The nanobody studied here covers a patch of helix and loop on a DUF2528 family protein from Massilia. On this surface, hydrophobic side chains lie among charged ones, alongside a glycine-rich loop with accessible backbone.

Target sequence: MKRYVLTYDFMGNEVVVDIDHCICTDALLHEINNFWSEADFRLSQADDNVLHAVLKMLCCRVLHSSVADWNAMHEFKVKGVEGWPLLDGSAGITLVSVDDWEFDEEEVSIKEQAA

Starting nanobody: QVQLVESGGGLVQAGGSLRLSCAASGRTISTYAMGWFRQAQGKEREFVATISWSGGSTYYTNSVKGRFTISRDDATNTVYLQMNSLKPEDTAIYYCAARGPTSLGPVDDEDGYDYWGQGTQVTVSS

Residues are numbered sequentially along each chain, not by an antibody scheme. The nanobody's CDR2 meets target residues V78, K79 and D88 to S90, while its CDR3 reaches L28, E31, S90 and much of the stretch from K79 to L86.

Every structure and binding outcome here is a computed prediction, not a measurement. Each design mutates the nanobody and is compared with the baseline, the best design so far.

## Design 1: S57F

S57F is predicted to be strongly deleterious. The small CDR2 serine rests against target V78, and with phenylalanine no reliable binding arrangement emerges. A ring might seem a good partner for valine, but there is probably too little room for it.

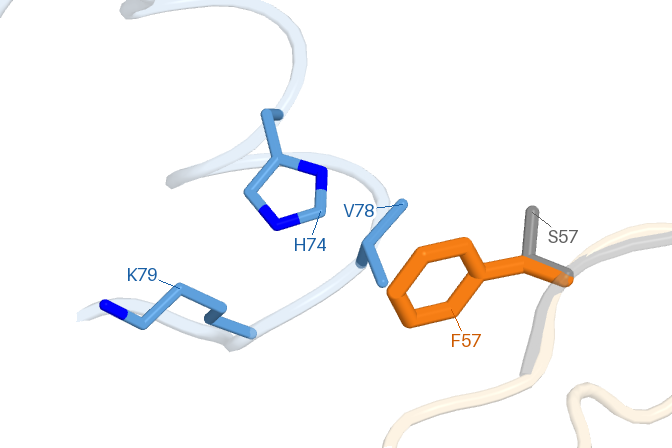
S57F overlaid on the baseline pose near target H74, V78 and K79, with the old side chain gray, the new one orange and target residues blue. These views use one predicted model apiece and draw its polar contacts as dashes; the text goes by what most predictions agree on, which may be fewer bonds.

## Design 2: L104S

With L104S, the modelled interface deteriorates sharply. This CDR3 leucine nestles against target E31, G83, W84 and P85, whereas the serine variant cannot be placed with confidence. Shrinking to a polar side chain likely removes a hydrophobic anchor.

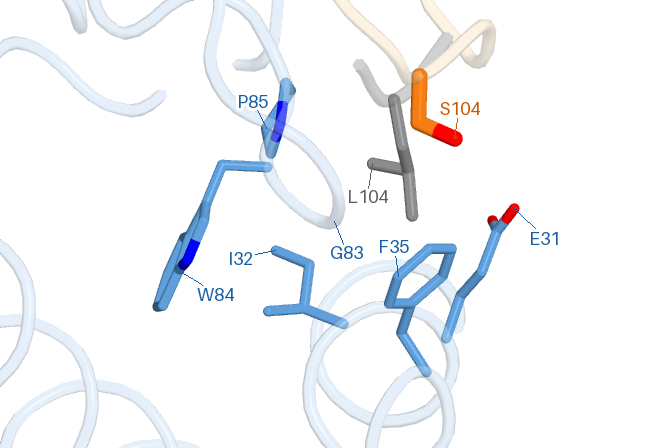
L104S overlaid on the baseline pose among target E31, I32, F35, G83, W84 and P85.

## Design 3: G105R

G105R is predicted to stabilize the complex. In CDR3, the glycine's backbone hydrogen bond to target W84 gives way to a salt bridge between arginine and target E82. Nanobody R99 also settles against target L86, and nanobody L104 gains a backbone hydrogen bond to target G83. Charge pairing and a better seated loop may both contribute, and this becomes the baseline.

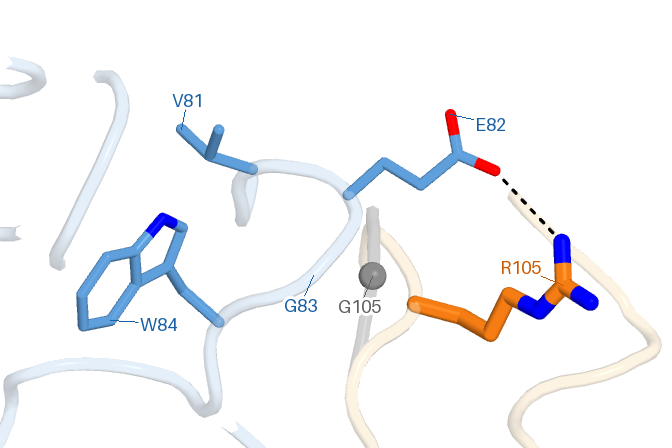
G105R beside target V81, E82, G83 and W84.

## Design 4: P101E, T102E, R105Q

Together, P101E, T102E and R105Q are predicted to destabilize the complex severely. In the baseline, these CDR3 residues touch target S90, touch L28 and pair with E82, respectively; the variant has no dependable pose. Adding two negative charges and removing a positive one plausibly suits this acidic surface poorly, though the individual effects cannot be separated.

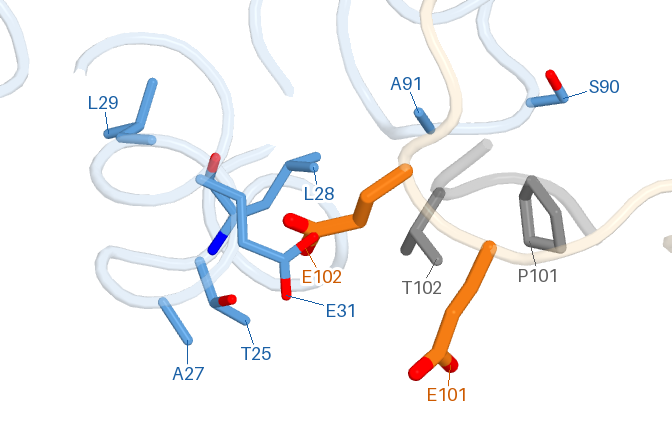
P101E and T102E overlaid on the baseline pose near target T25, L28, E31, S90 and A91.

## Design 5: Y59H

Y59H is predicted to be neutral. The CDR2 tyrosine lies against target H74 and K79, and histidine retains only the K79 contact. A smaller ring apparently suffices beside the lysine, and the baseline keeps its tyrosine.

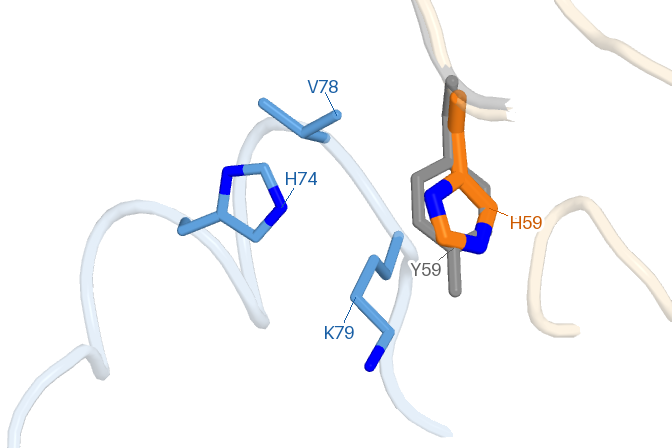
Y59H next to target H74, V78 and K79.

## Design 6: S103M

The modelled interface is essentially unchanged by S103M. Serine and methionine alike only graze target W84 and P85, so the added hydrophobic bulk at this CDR3 position seems to find nothing to fill. The mutation is not kept.

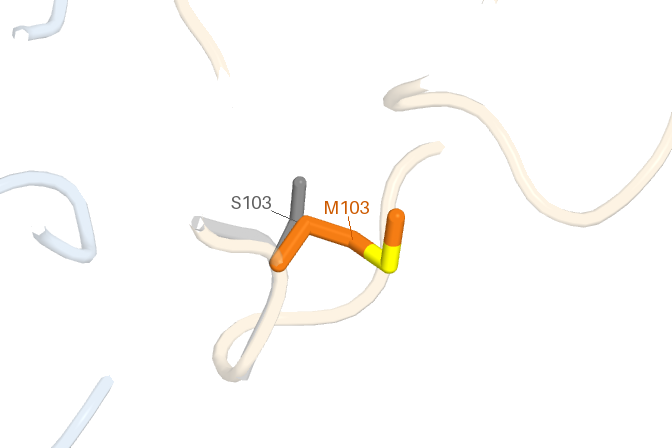
S103M, with no target residue near enough to be drawn.

## Design 7: T102Y

With T102Y, the modelled interface improves. The CDR3 threonine contacts only target L28, while tyrosine keeps that contact, reaches A91 and hydrogen-bonds to the backbone of I23. Its ring probably covers hydrophobic surface beyond the reach of threonine. Y102 joins R105 in the baseline.

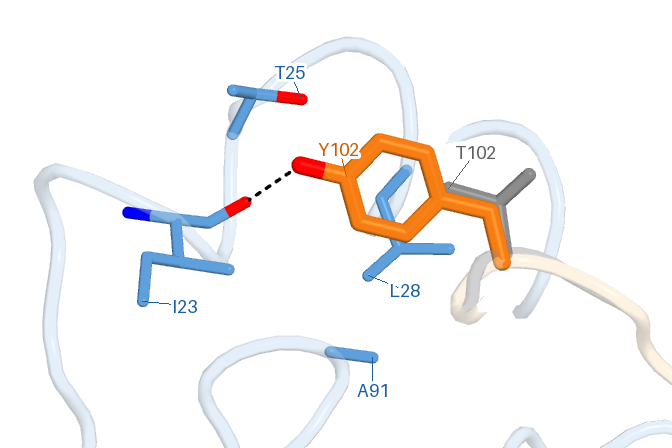
T102Y among target I23, T25, L28 and A91.

## Design 8: V107W

V107W is predicted to be highly deleterious. The CDR3 valine sits against target K79 and L86, and its backbone hydrogen-bonds to that of K79. Tryptophan leaves the binding mode uncertain, perhaps because its rigid double ring prevents the two backbones from meeting.

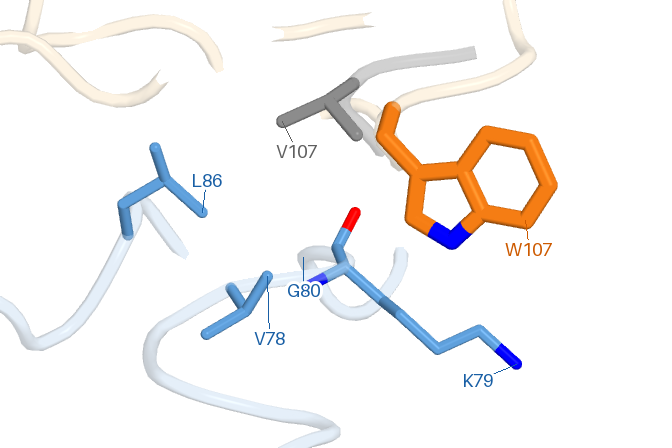
V107W near target V78, K79, G80 and L86.

## Design 9: L104Y

L104Y is predicted to destabilize the complex greatly. In the current baseline, leucine fits among target E31, I32, F35, G83, W84 and P85. Tyrosine keeps most of these contacts and the backbone bond to G83, adds L28 and a hydrogen bond to E31, but loses I32. The contacts alone do not explain so large a drop, although a flat, polar-tipped ring may fit the pocket poorly.

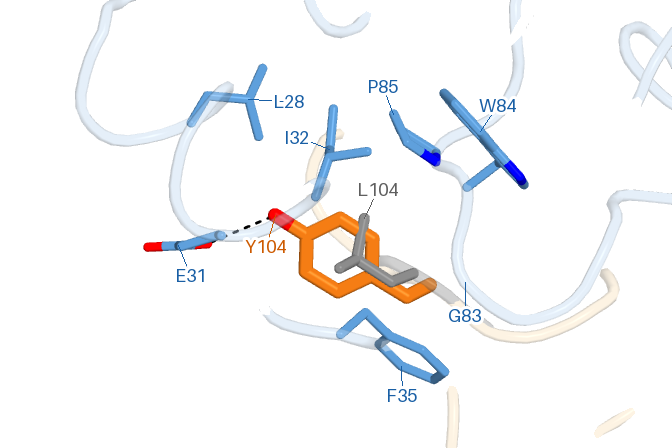
L104Y among target L28, E31, I32, F35, G83, W84 and P85.

## Design 10: L104M

L104M is predicted to be deleterious. Methionine preserves the backbone bond to target G83 and all of leucine's packing partners except P85. Hydrophobicity alone therefore seems insufficient: the pocket appears to prefer leucine's branched shape to a flexible, unbranched chain.

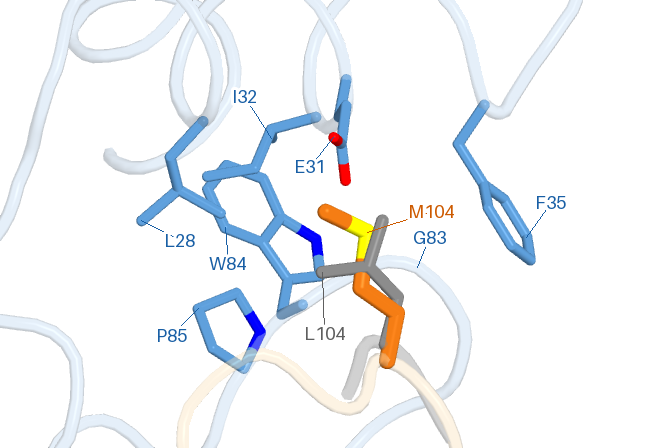
L104M surrounded by target L28, E31, I32, F35, G83, W84 and P85.

## Design 11: Y102F

Y102F is predicted to make little difference. Removing the hydroxyl ends the hydrogen bond to target I23, but phenylalanine lies against I23, L28 and A91. This suggests that the ring supplies most of the benefit. Tyrosine stays in the baseline.

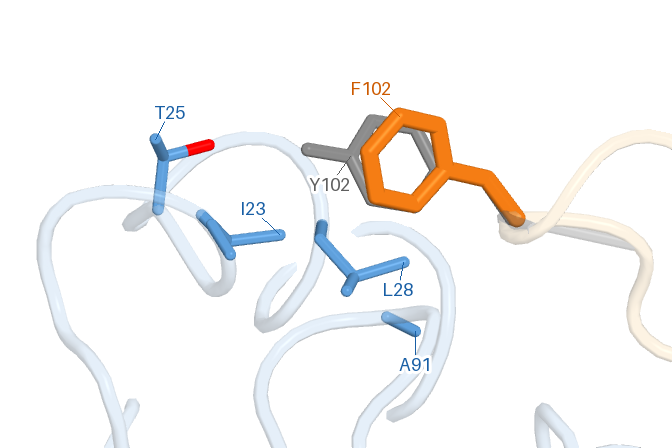
Y102F beside target I23, T25, L28 and A91.

## Design 12: Y102V

The modelled interface deteriorates with Y102V. Valine, like the original threonine, touches only target L28, giving up A91 and the hydrogen bond to I23. A short side chain apparently cannot span this patch, even when it is hydrophobic.

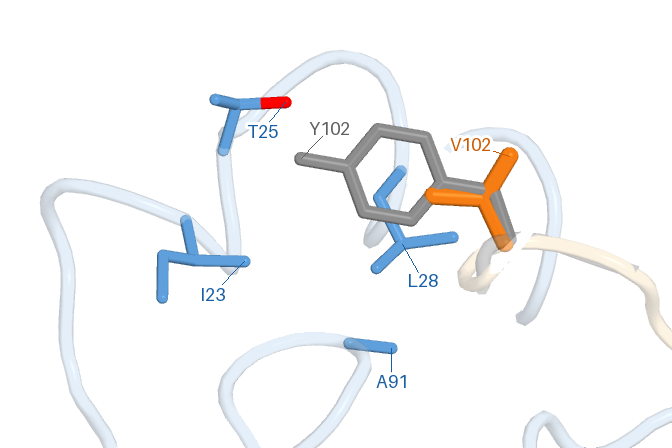
Y102V near target I23, T25, L28 and A91.

## Design 13: R99M, L104Y, P106H

The combination of R99M, L104Y and P106H is predicted to be strongly deleterious. It alters the CDR3 residues that meet target L86, the pocket around W84, and G80 and E82, respectively, and no credible pose results. L104Y alone carries a large predicted penalty, so little can be inferred about the other two mutations.

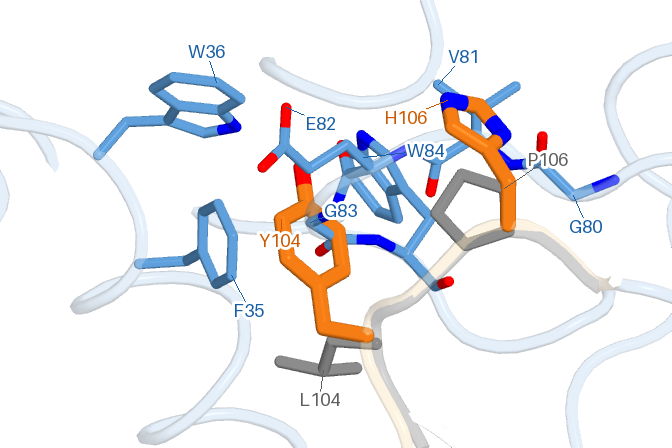
L104Y and P106H overlaid on the baseline pose near target F35, W36 and G80 to W84.

## Design 14: P101L

For P101L, the predicted effect is neutral. Both proline and leucine lean on target S90, so proline's rigidity does not seem essential at this point in CDR3, and leucine finds no new partner. The baseline retains proline.

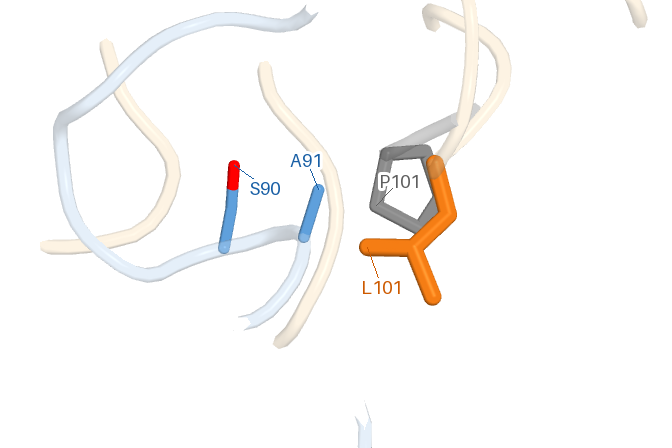
P101L next to target S90 and A91.

## Design 15: W53T, Y59D, P101Y

With W53T, Y59D and P101Y, the modelled interface deteriorates markedly. In CDR2, tryptophan's packing against target S90 dwindles to threonine's faint contact with D88 and S90. Aspartate still touches target K79 but forms no salt bridge. In CDR3, tyrosine only brushes target P85, S90 and A91, whereas proline rests on S90. A looser hold around S90 is a plausible cause, but no single mutation can be blamed.

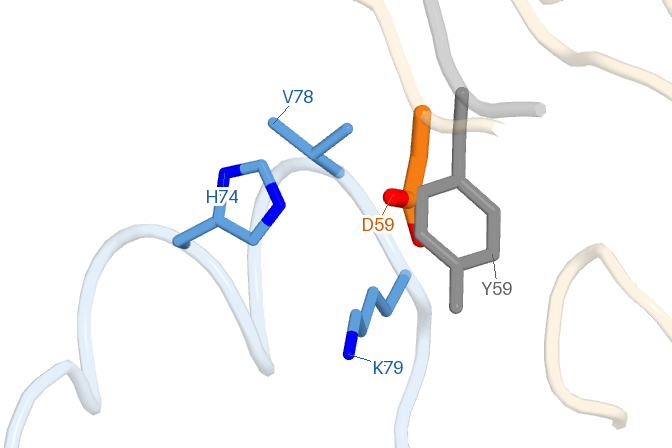
Y59D beside target H74, V78 and K79.

## Design 16: S52N, R99K, V107Q

S52N, R99K and V107Q are jointly predicted to be beneficial. In CDR2, serine hardly reaches target D88, while asparagine hydrogen-bonds to it. In CDR3, lysine lacks arginine's contact with target L86 and finds no lasting partner. Glutamine, slimmer than the tryptophan tried earlier, keeps valine's packing against target K79 and L86 and the backbone bond to K79. The new D88 bond could explain the gain, but it is not tested alone. All three mutations enter the baseline.

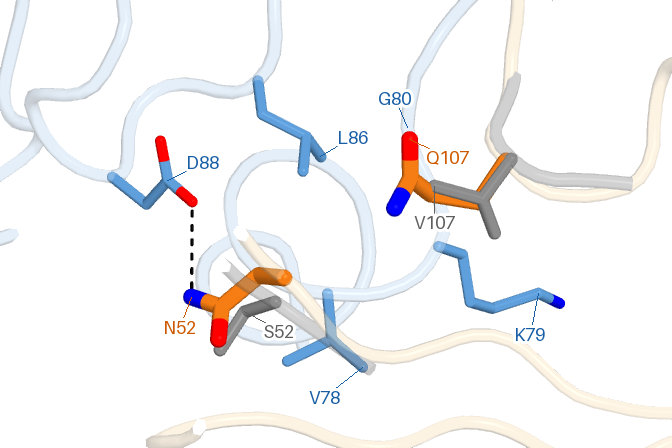
V107Q and S52N with target V78, K79, G80, L86 and D88.

## Design 17: Y102P, S103R, L104R

Combining Y102P, S103R and L104R is predicted to destabilize the complex drastically. Y102 spans target I23, L28 and A91, S103 skims W84 and P85, and L104 fills the pocket; without them, no trustworthy pose is found. Losing the ring and placing a charge in a mostly hydrophobic pocket could each be costly, but their shares are unknown.

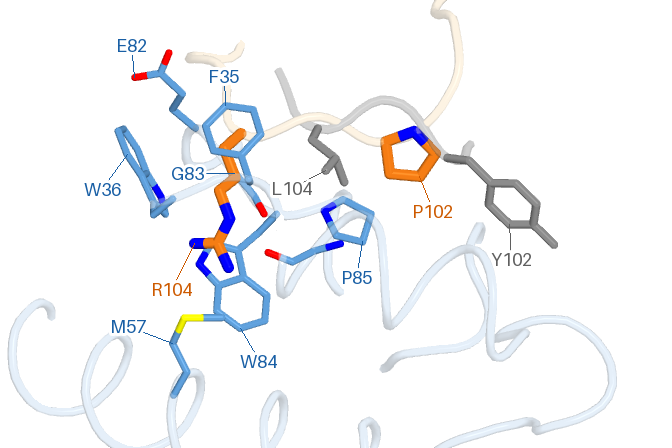
L104R and Y102P overlaid on the baseline pose near target I32, F35, W36, M57 and E82 to P85.

## What this target wants

Design 16 is the best overall, carrying S52N, R99K, T102Y, G105R and V107Q. Its interface is confidently modelled and predicted to be much better than the starting one.

Final nanobody: QVQLVESGGGLVQAGGSLRLSCAASGRTISTYAMGWFRQAQGKEREFVATINWSGGSTYYTNSVKGRFTISRDDATNTVYLQMNSLKPEDTAIYYCAAKGPYSLRPQDDEDGYDYWGQGTQVTVSS

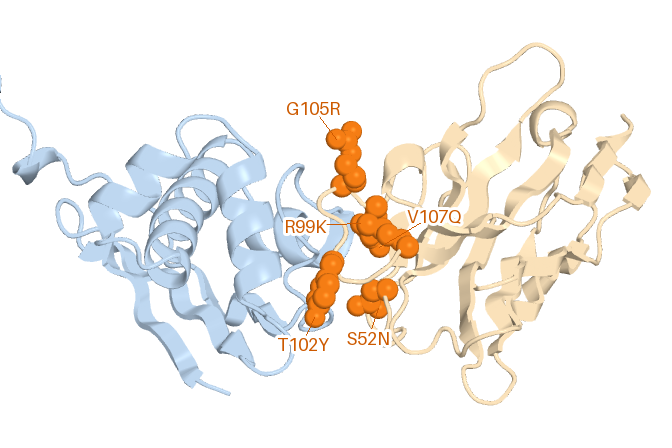
The final complex, with the target pale blue, the nanobody pale orange and the side chains that differ from the start as orange spheres.

The predictions favor a CDR3 with leucine at 104, filling the target pocket lined by I32, F35, W84 and P85. They also favor an aromatic ring at 102, over target I23, L28 and A91, and arginine at 105, opposite target E82. Nanobody position 107 pairs its backbone with target K79 and accommodates valine or, in combination, glutamine.

In CDR2, the best predicted arrangement has a small residue at 57, tryptophan at 53 against target S90, and asparagine at 52 bonding to target D88, although the last two are changed only alongside other mutations. Nanobody positions 59, 101 and 103 each tolerate a single substitution without predicted gain.

The predictions argue against bulky rings at 57 or 107, short side chains at 102 and every replacement tried for L104. More tentatively, they also discourage making CDR3 more acidic.